# Editing a minibinder against a Streptomyces DUF3558 protein

A lone tryptophan stands out in the binding site of this DUF3558 domain-containing protein from Streptomyces, its broad ring set on a face of β-strands edged by loops.

Target sequence: MTGCSGAAGSSRTGEIPVRDVKAARSDARELSSQLLDLLGLHGKVTENGPGVGVCEGRDSSKYFTIHHPWSVYKVPVPEMKQAMKGLKEQLPEHGWKLVGYGPDKSRSKSLTLRADSTAKQFSVTVKLWEESPSMLHATLGSTCFRAPEGQDVTGEY

Starting binder: QLPSYYSKKAYEIIKKTIEELAKVMTKKQLKKLYFELVESGNIKYFPYLDFVINNQELVDKIIDSLQ

The two are predicted to dock like this:
Amino acid sequence: MTGCSGAAGSSRTGEIPVRDVKAARSDARELSSQLLDLLGLHGKVTENGPGVGVCEGRDSSKYFTIHHPWSVYKVPVPEMKQAMKGLKEQLPEHGWKLVGYGPDKSRSKSLTLRADSTAKQFSVTVKLWEESPSMLHATLGSTCFRAPEGQDVTGEY
Amino acid sequence: QLPSYYSKKAYEIIKKTIEELAKVMTKKQLKKLYFELVESGNIKYFPYLDFVINNQELVDKIIDSLQ
């Protein structure tokens, strides 16, 4: 979550970037669309778009996060496993740093991919749910952002 | 009730996700999915998972309210 670097013109770690709320939501849509395209699956996808959340411990009228949970389902498990392997291999070429790939800590030991986009300040987890009905469940989330002066994020909630 | 740290839009996104998955999952399966998401330990994606971890009764109530 922390450790975002490479932002032009700043060496100050811990500073919260200023971002227009609609632009940050658009980034989330684009990142999720990129991930879905790279997966190349022919299943159904949940249709909810990215949401706006709060930053813990900060003024919720000015500070926000973006999150986008989504799933791909009605896909055979072997095809989903292949897609996750392909995503693992392709992500570094598309601006993501792979931070984990393997079984998670749950009782099901679900294959899970974790990646960070430092340039965009988003992270993603993709979990393979193998029980019927099977699915890939993605959780995309941002670090904390601050809205520009004069923009009140409560209207976006 | 929504916690002070989450907006109505974030709550609505989670509810809509649950409603869409309910088209193919039973209530028991949905509760298991969300329980295992908490078990996974991937808390750093915190708006979504932090909400689930800290509001499991609300998530259960959303699931239980499905038609």

Every structure and binding outcome here is a computed prediction, and none comes from an experiment.

The binder's first helix runs across target His67, Pro69 and Met135. Its second helix covers target Trp129 and the loop bearing Arg107, while the third begins near target Thr65 and His67. Each variant is made from, and compared with, the reference, meaning the best design so far. Initially this is the starting binder.

## T17Y

Binder Thr17, in the first helix, hydrogen-bonds to target Asn48. With tyrosine here, the variant is predicted to bind worse. It cannot be placed reliably on the target, so crowding by the large ring is only a plausible explanation.

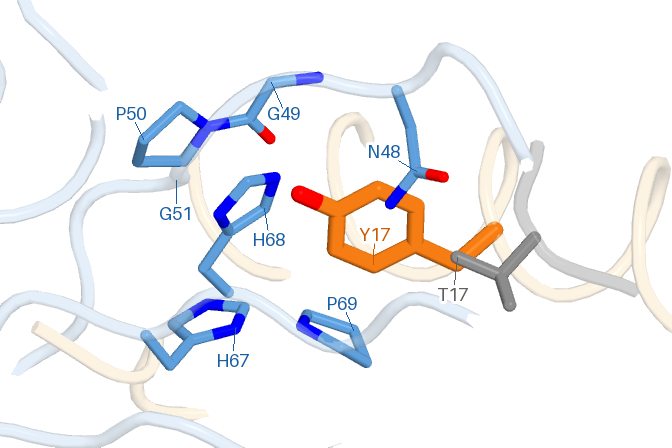
T17Y overlaid on the reference pose, with the old side chain gray, the new one orange, and target residues including Asn48 and Pro69 blue. In every panel, a dashed line is a polar contact in that particular model; the text follows the consensus of the predictions, so the two can differ.

## E20P

Proline replaces binder Glu20, which rests against target Thr46. The predicted effect is negative, and no dependable binding arrangement emerges. Proline lacks a backbone amide hydrogen and probably disturbs the first helix.

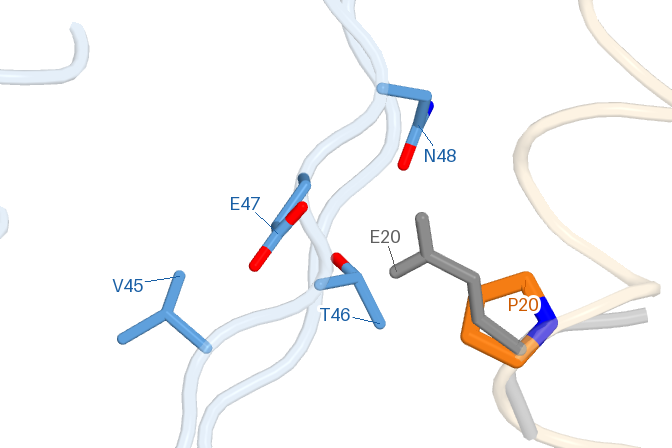
E20P overlaid on the reference pose, beside target Thr46, Glu47 and Asn48.

## I13Y

Binder Ile13 lies against target His67 and Pro69. Changing it to tyrosine gives a poorer predicted binder, whose placement is uncertain. The space may suit a compact hydrocarbon better than a long ring with a polar tip.

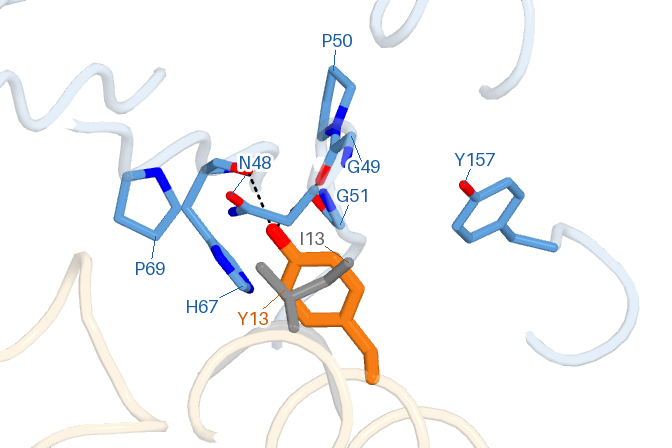
I13Y with target Gly51, His67 and Pro69.

## L21Q

Binder Leu21, which touches target Thr46 and Met135, becomes glutamine. The edit is predicted to destabilize the complex. No trustworthy contacts are available, but an amide is probably a poor substitute for leucine beside nonpolar methionine.

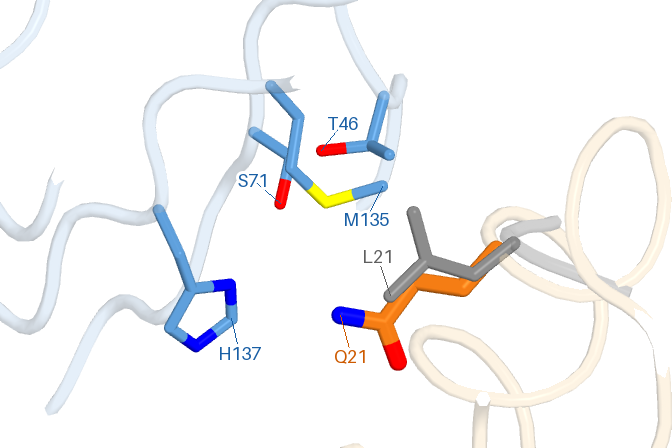
L21Q overlaid on the reference pose, near target Thr46 and Met135.

## L33F

In the second helix, binder Leu33 contacts target Trp129. With phenylalanine in its place, the variant is predicted to bind better and becomes the reference.

Phe33 keeps the tryptophan contact and also reaches target His137, suggesting that its broader surface bridges the two rings. Elsewhere, binder Glu36 and Ser40 gain hydrogen bonds to the target backbone at Ser108 and Lys105, respectively, so a closer seating of the helix may contribute.

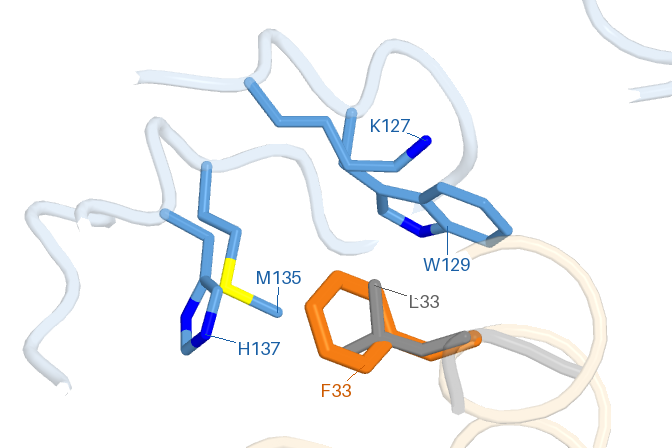
L33F with target Lys127, Trp129, Met135 and His137.

## E36D

Binder Glu36 touches target Arg107 and Trp129, hydrogen-bonds to Ser108 and lies near the like-charged Glu131. Shortening it to aspartate leaves predicted binding about the same, so the reference keeps glutamate.

Asp36 gains a salt bridge to target Lys127 and a hydrogen bond to Ser106, but leaves Arg107 and trades one acidic neighbor for another, Asp104. Gains and losses may cancel.

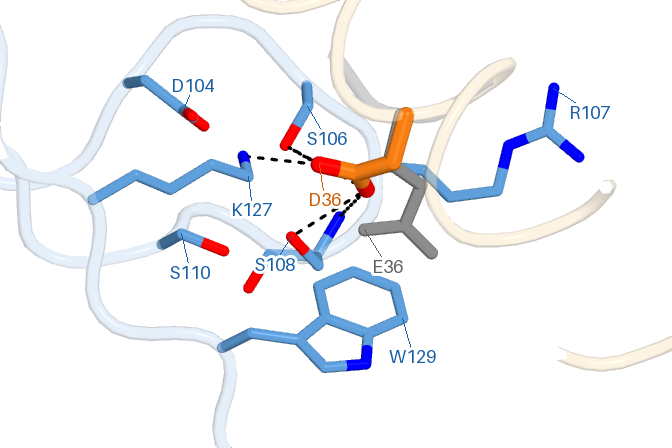
E36D among target Asp104, Ser106, Ser108 and Lys127.

## K9N

Asparagine replaces binder Lys9, which meets target Val52 and Tyr157. Predicted binding hardly changes, and the edit is set aside. Asn9 retains only the tyrosine contact, suggesting that the valine contact contributes little here.

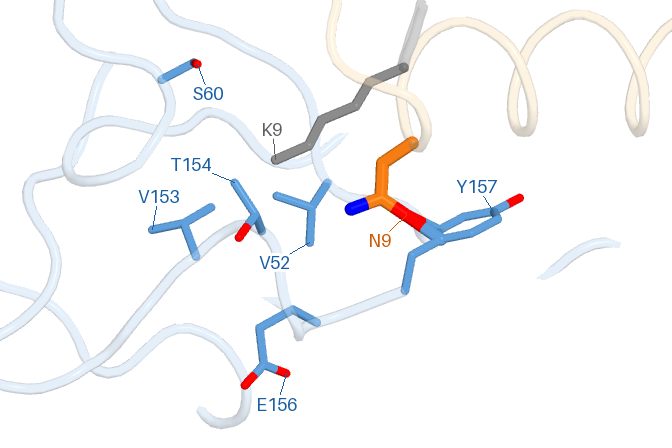
K9N near target Val52 and Tyr157.

## Y45T

Binder Tyr45, a loop residue without a persistent target contact in the current reference, becomes threonine. The predicted effect is neutral, and tyrosine stays. Thr45 touches target Val124, Thr125 and Thr139 and hydrogen-bonds to Thr125, but that bond may merely repay the cost of displacing water.

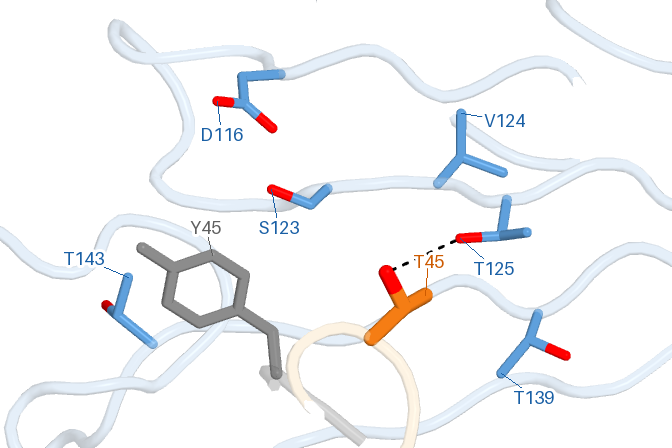
Y45T beside target Val124, Thr125 and Thr139.

## S4L

Near the binder's amino terminus, Ser4 has no regular partner on the target. Leucine here gives an equivalent predicted binder and is not retained. It finds no partner either, so its added hydrophobic surface probably goes unused.

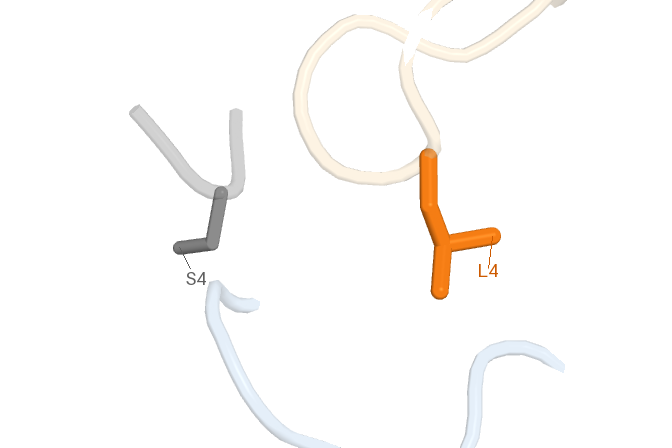
S4L with the reference binder overlaid on the new pose and no target residue close enough to draw.

## E20Y

Binder Glu20 now lies along target Thr46, Glu47 and Asn48, hydrogen-bonding to the Glu47 backbone. The tyrosine variant is predicted to bind far worse. Its position on the target is unresolved, but the ring may be too bulky for the gap between helix and loop.

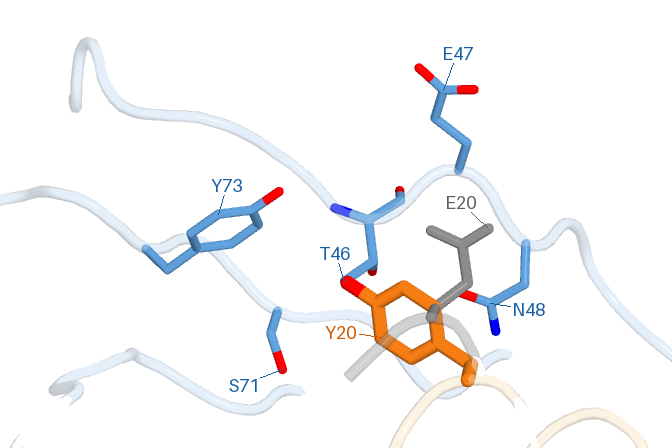
E20Y overlaid on the reference pose, near target Thr46, Glu47 and Asn48.

## E20H

Histidine next replaces the same binder glutamate against the target's Thr46 to Asn48 loop. This is a poorer predicted binder than the reference. It docks differently, with His20 making no lasting target contact, which again suggests that a ring fits badly here.

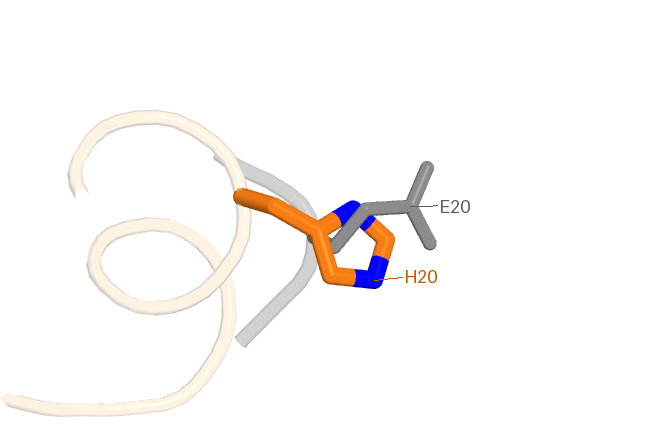
E20H with the reference binder overlaid on the new pose and no target residue within drawing range.

## A10M

Binder Ala10, early in the first helix, makes no sustained contact with the target. Methionine here is predicted to stabilize the complex greatly. This variant becomes the reference, carrying L33F+A10M.

Met10 reaches target Gly53 and His67. Because glycine has no side chain, it probably leaves room that flexible methionine can fill and alanine cannot. Nearby, binder Lys8 gains contact with target Tyr157, and binder Lys9 with target Gly53 and Thr154. These additions may share in the benefit, although binder Asn42 loses its hydrogen bond to target Arg114.

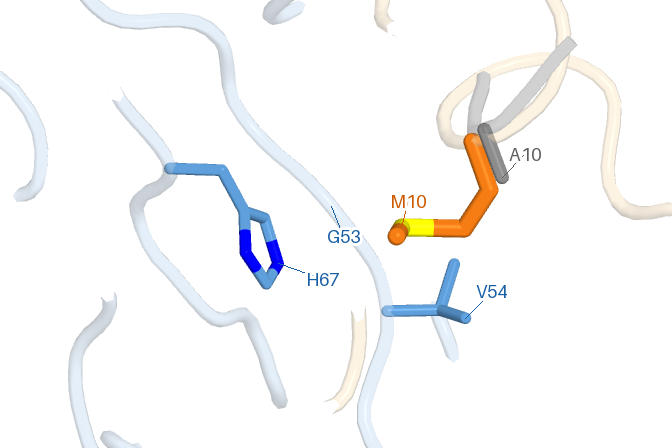
A10M with target Gly53, Val54 and His67.

## V52F

The binder's own Val52, in the third helix, has no consistent target contact. Replacing it with phenylalanine has a negative predicted effect.

Phe52 also stays off the target, so direct contacts do not explain the result. The ring may alter the binder's internal packing: distant contacts shift, with binder Ser7, Lys8 and Lys9 all losing some contact with the target.

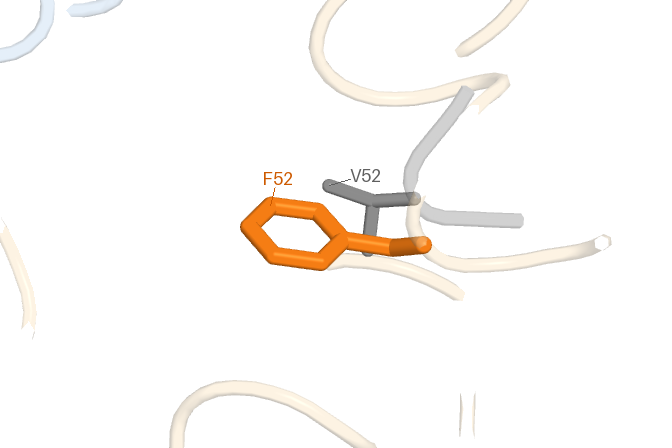
V52F, with no target residue near enough to show.

## L21N

Binder Leu21, resting on target Met135 in this reference, becomes asparagine. The variant is predicted to bind worse. Asn21 hydrogen-bonds to target Ser71 but gives up the methionine contact. Together with L21Q, this suggests that a polar amide cannot make up for lost hydrophobic packing here.

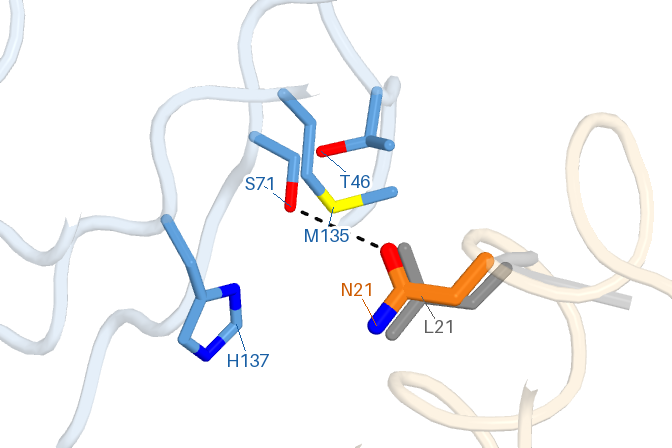
L21N near target Ser71 and Met135.

## T17A

Binder Thr17 now sits against target Pro69. Trimming it to alanine makes little difference to predicted binding, and the reference stands. Ala17 preserves the proline contact. Given the earlier tyrosine result, small size seems to matter more than a hydroxyl group.

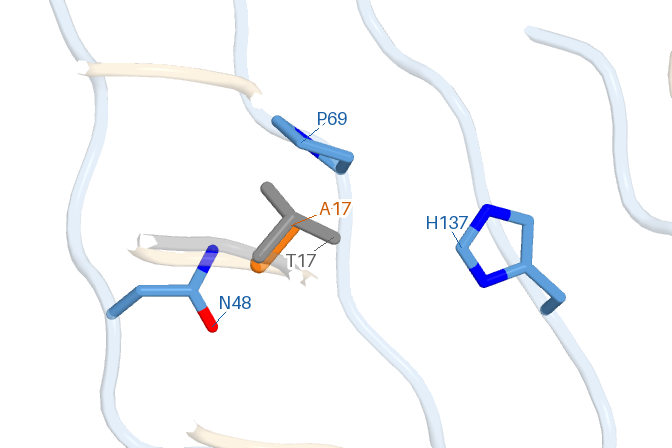
T17A with target Asn48, Pro69 and His137.

## E12L

Leucine replaces binder Glu12, a first-helix neighbor of target Tyr157. The variant is predicted to bind about as well and is not carried forward. Leu12 touches the same ring, so this contact apparently does not depend on charge.

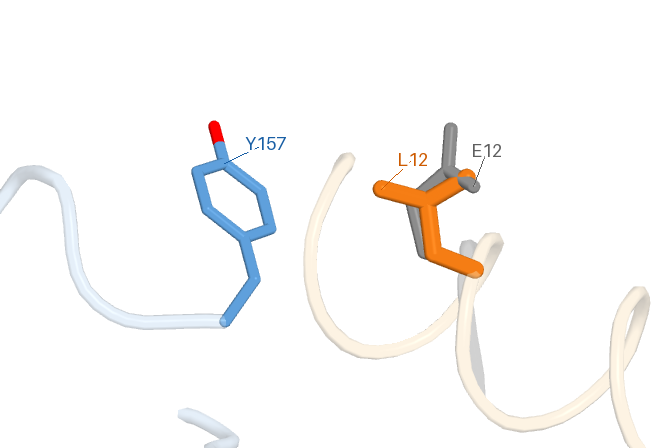
E12L beside target Tyr157.

## E20A

Binder Glu20 contacts target Thr46 through Asn48, bonding to the backbone of Glu47 while lying near its negative charge. With alanine, the predicted effect is neutral, and the reference is unchanged.

Ala20 still touches target Thr46 and Asn48. Relief of charge repulsion may offset the lost hydrogen bond. The proline, tyrosine and histidine results therefore probably reflect what those residues introduce more than the loss of glutamate.

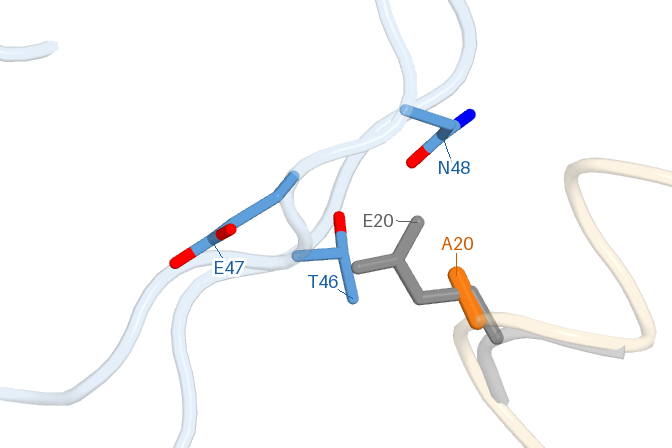
E20A beside target Thr46, Glu47 and Asn48.

## L49T

Binder Leu49, in the third helix, only grazes target Thr125 and Thr139. Threonine here produces a far poorer predicted binder.

Thr49 still brushes target Thr139, a local change too small to explain the outcome. Farther away, binder Lys8 loses target Tyr157, and binder Lys9 loses target Gly53 and a hydrogen bond to the Val153 backbone. Leucine may support the binder's fold in a way that polar, β-branched threonine cannot.

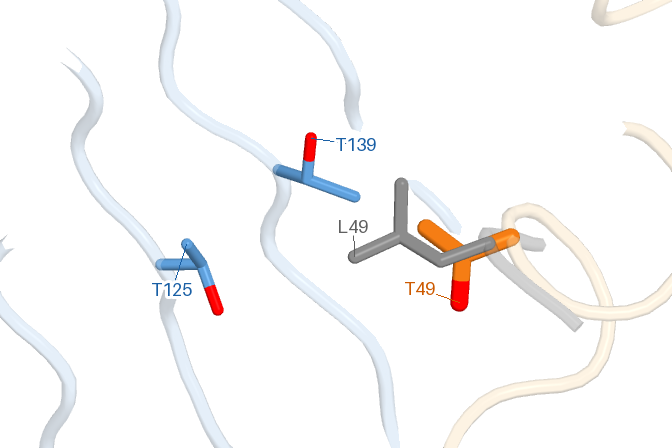
L49T near target Thr125 and Thr139.

## L33F+A10M and what the target favors

The best design overall carries L33F+A10M. It is predicted to bind far better than the starting binder, and its interface is modelled with confidence.

Final binder: QLPSYYSKKMYEIIKKTIEELAKVMTKKQLKKFYFELVESGNIKYFPYLDFVINNQELVDKIIDSLQ

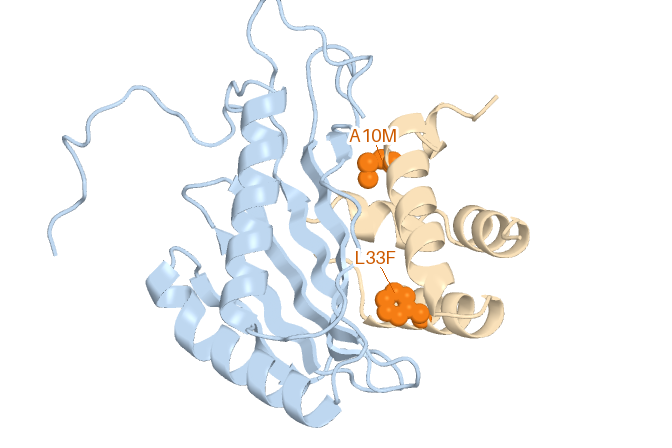
The whole final complex, with the target pale blue, the binder pale orange and the L33F+A10M side chains as orange spheres.

The predictions favor hydrophobic side chains along the target's strands: binder Met10 over target Gly53 and His67, Ile13 against His67 and Pro69, Leu21 on Met135, and aromatic Phe33 spanning Trp129 and His137. Around them, binder Lys32 and Glu39 form modelled salt bridges with target Glu131 and Arg107, though no variant tests their value. Binder position 36 accepts either acidic residue, position 17 suits a small side chain, and position 20 takes glutamate or alanine.

On the binder, the predictions disfavor tyrosine at 13 or 17, proline or aromatic rings at 20, and polar amides at 21. They also favor preserving the binder's aliphatic Leu49 and Val52, which may help hold the interface in shape despite having little or no contact with the target.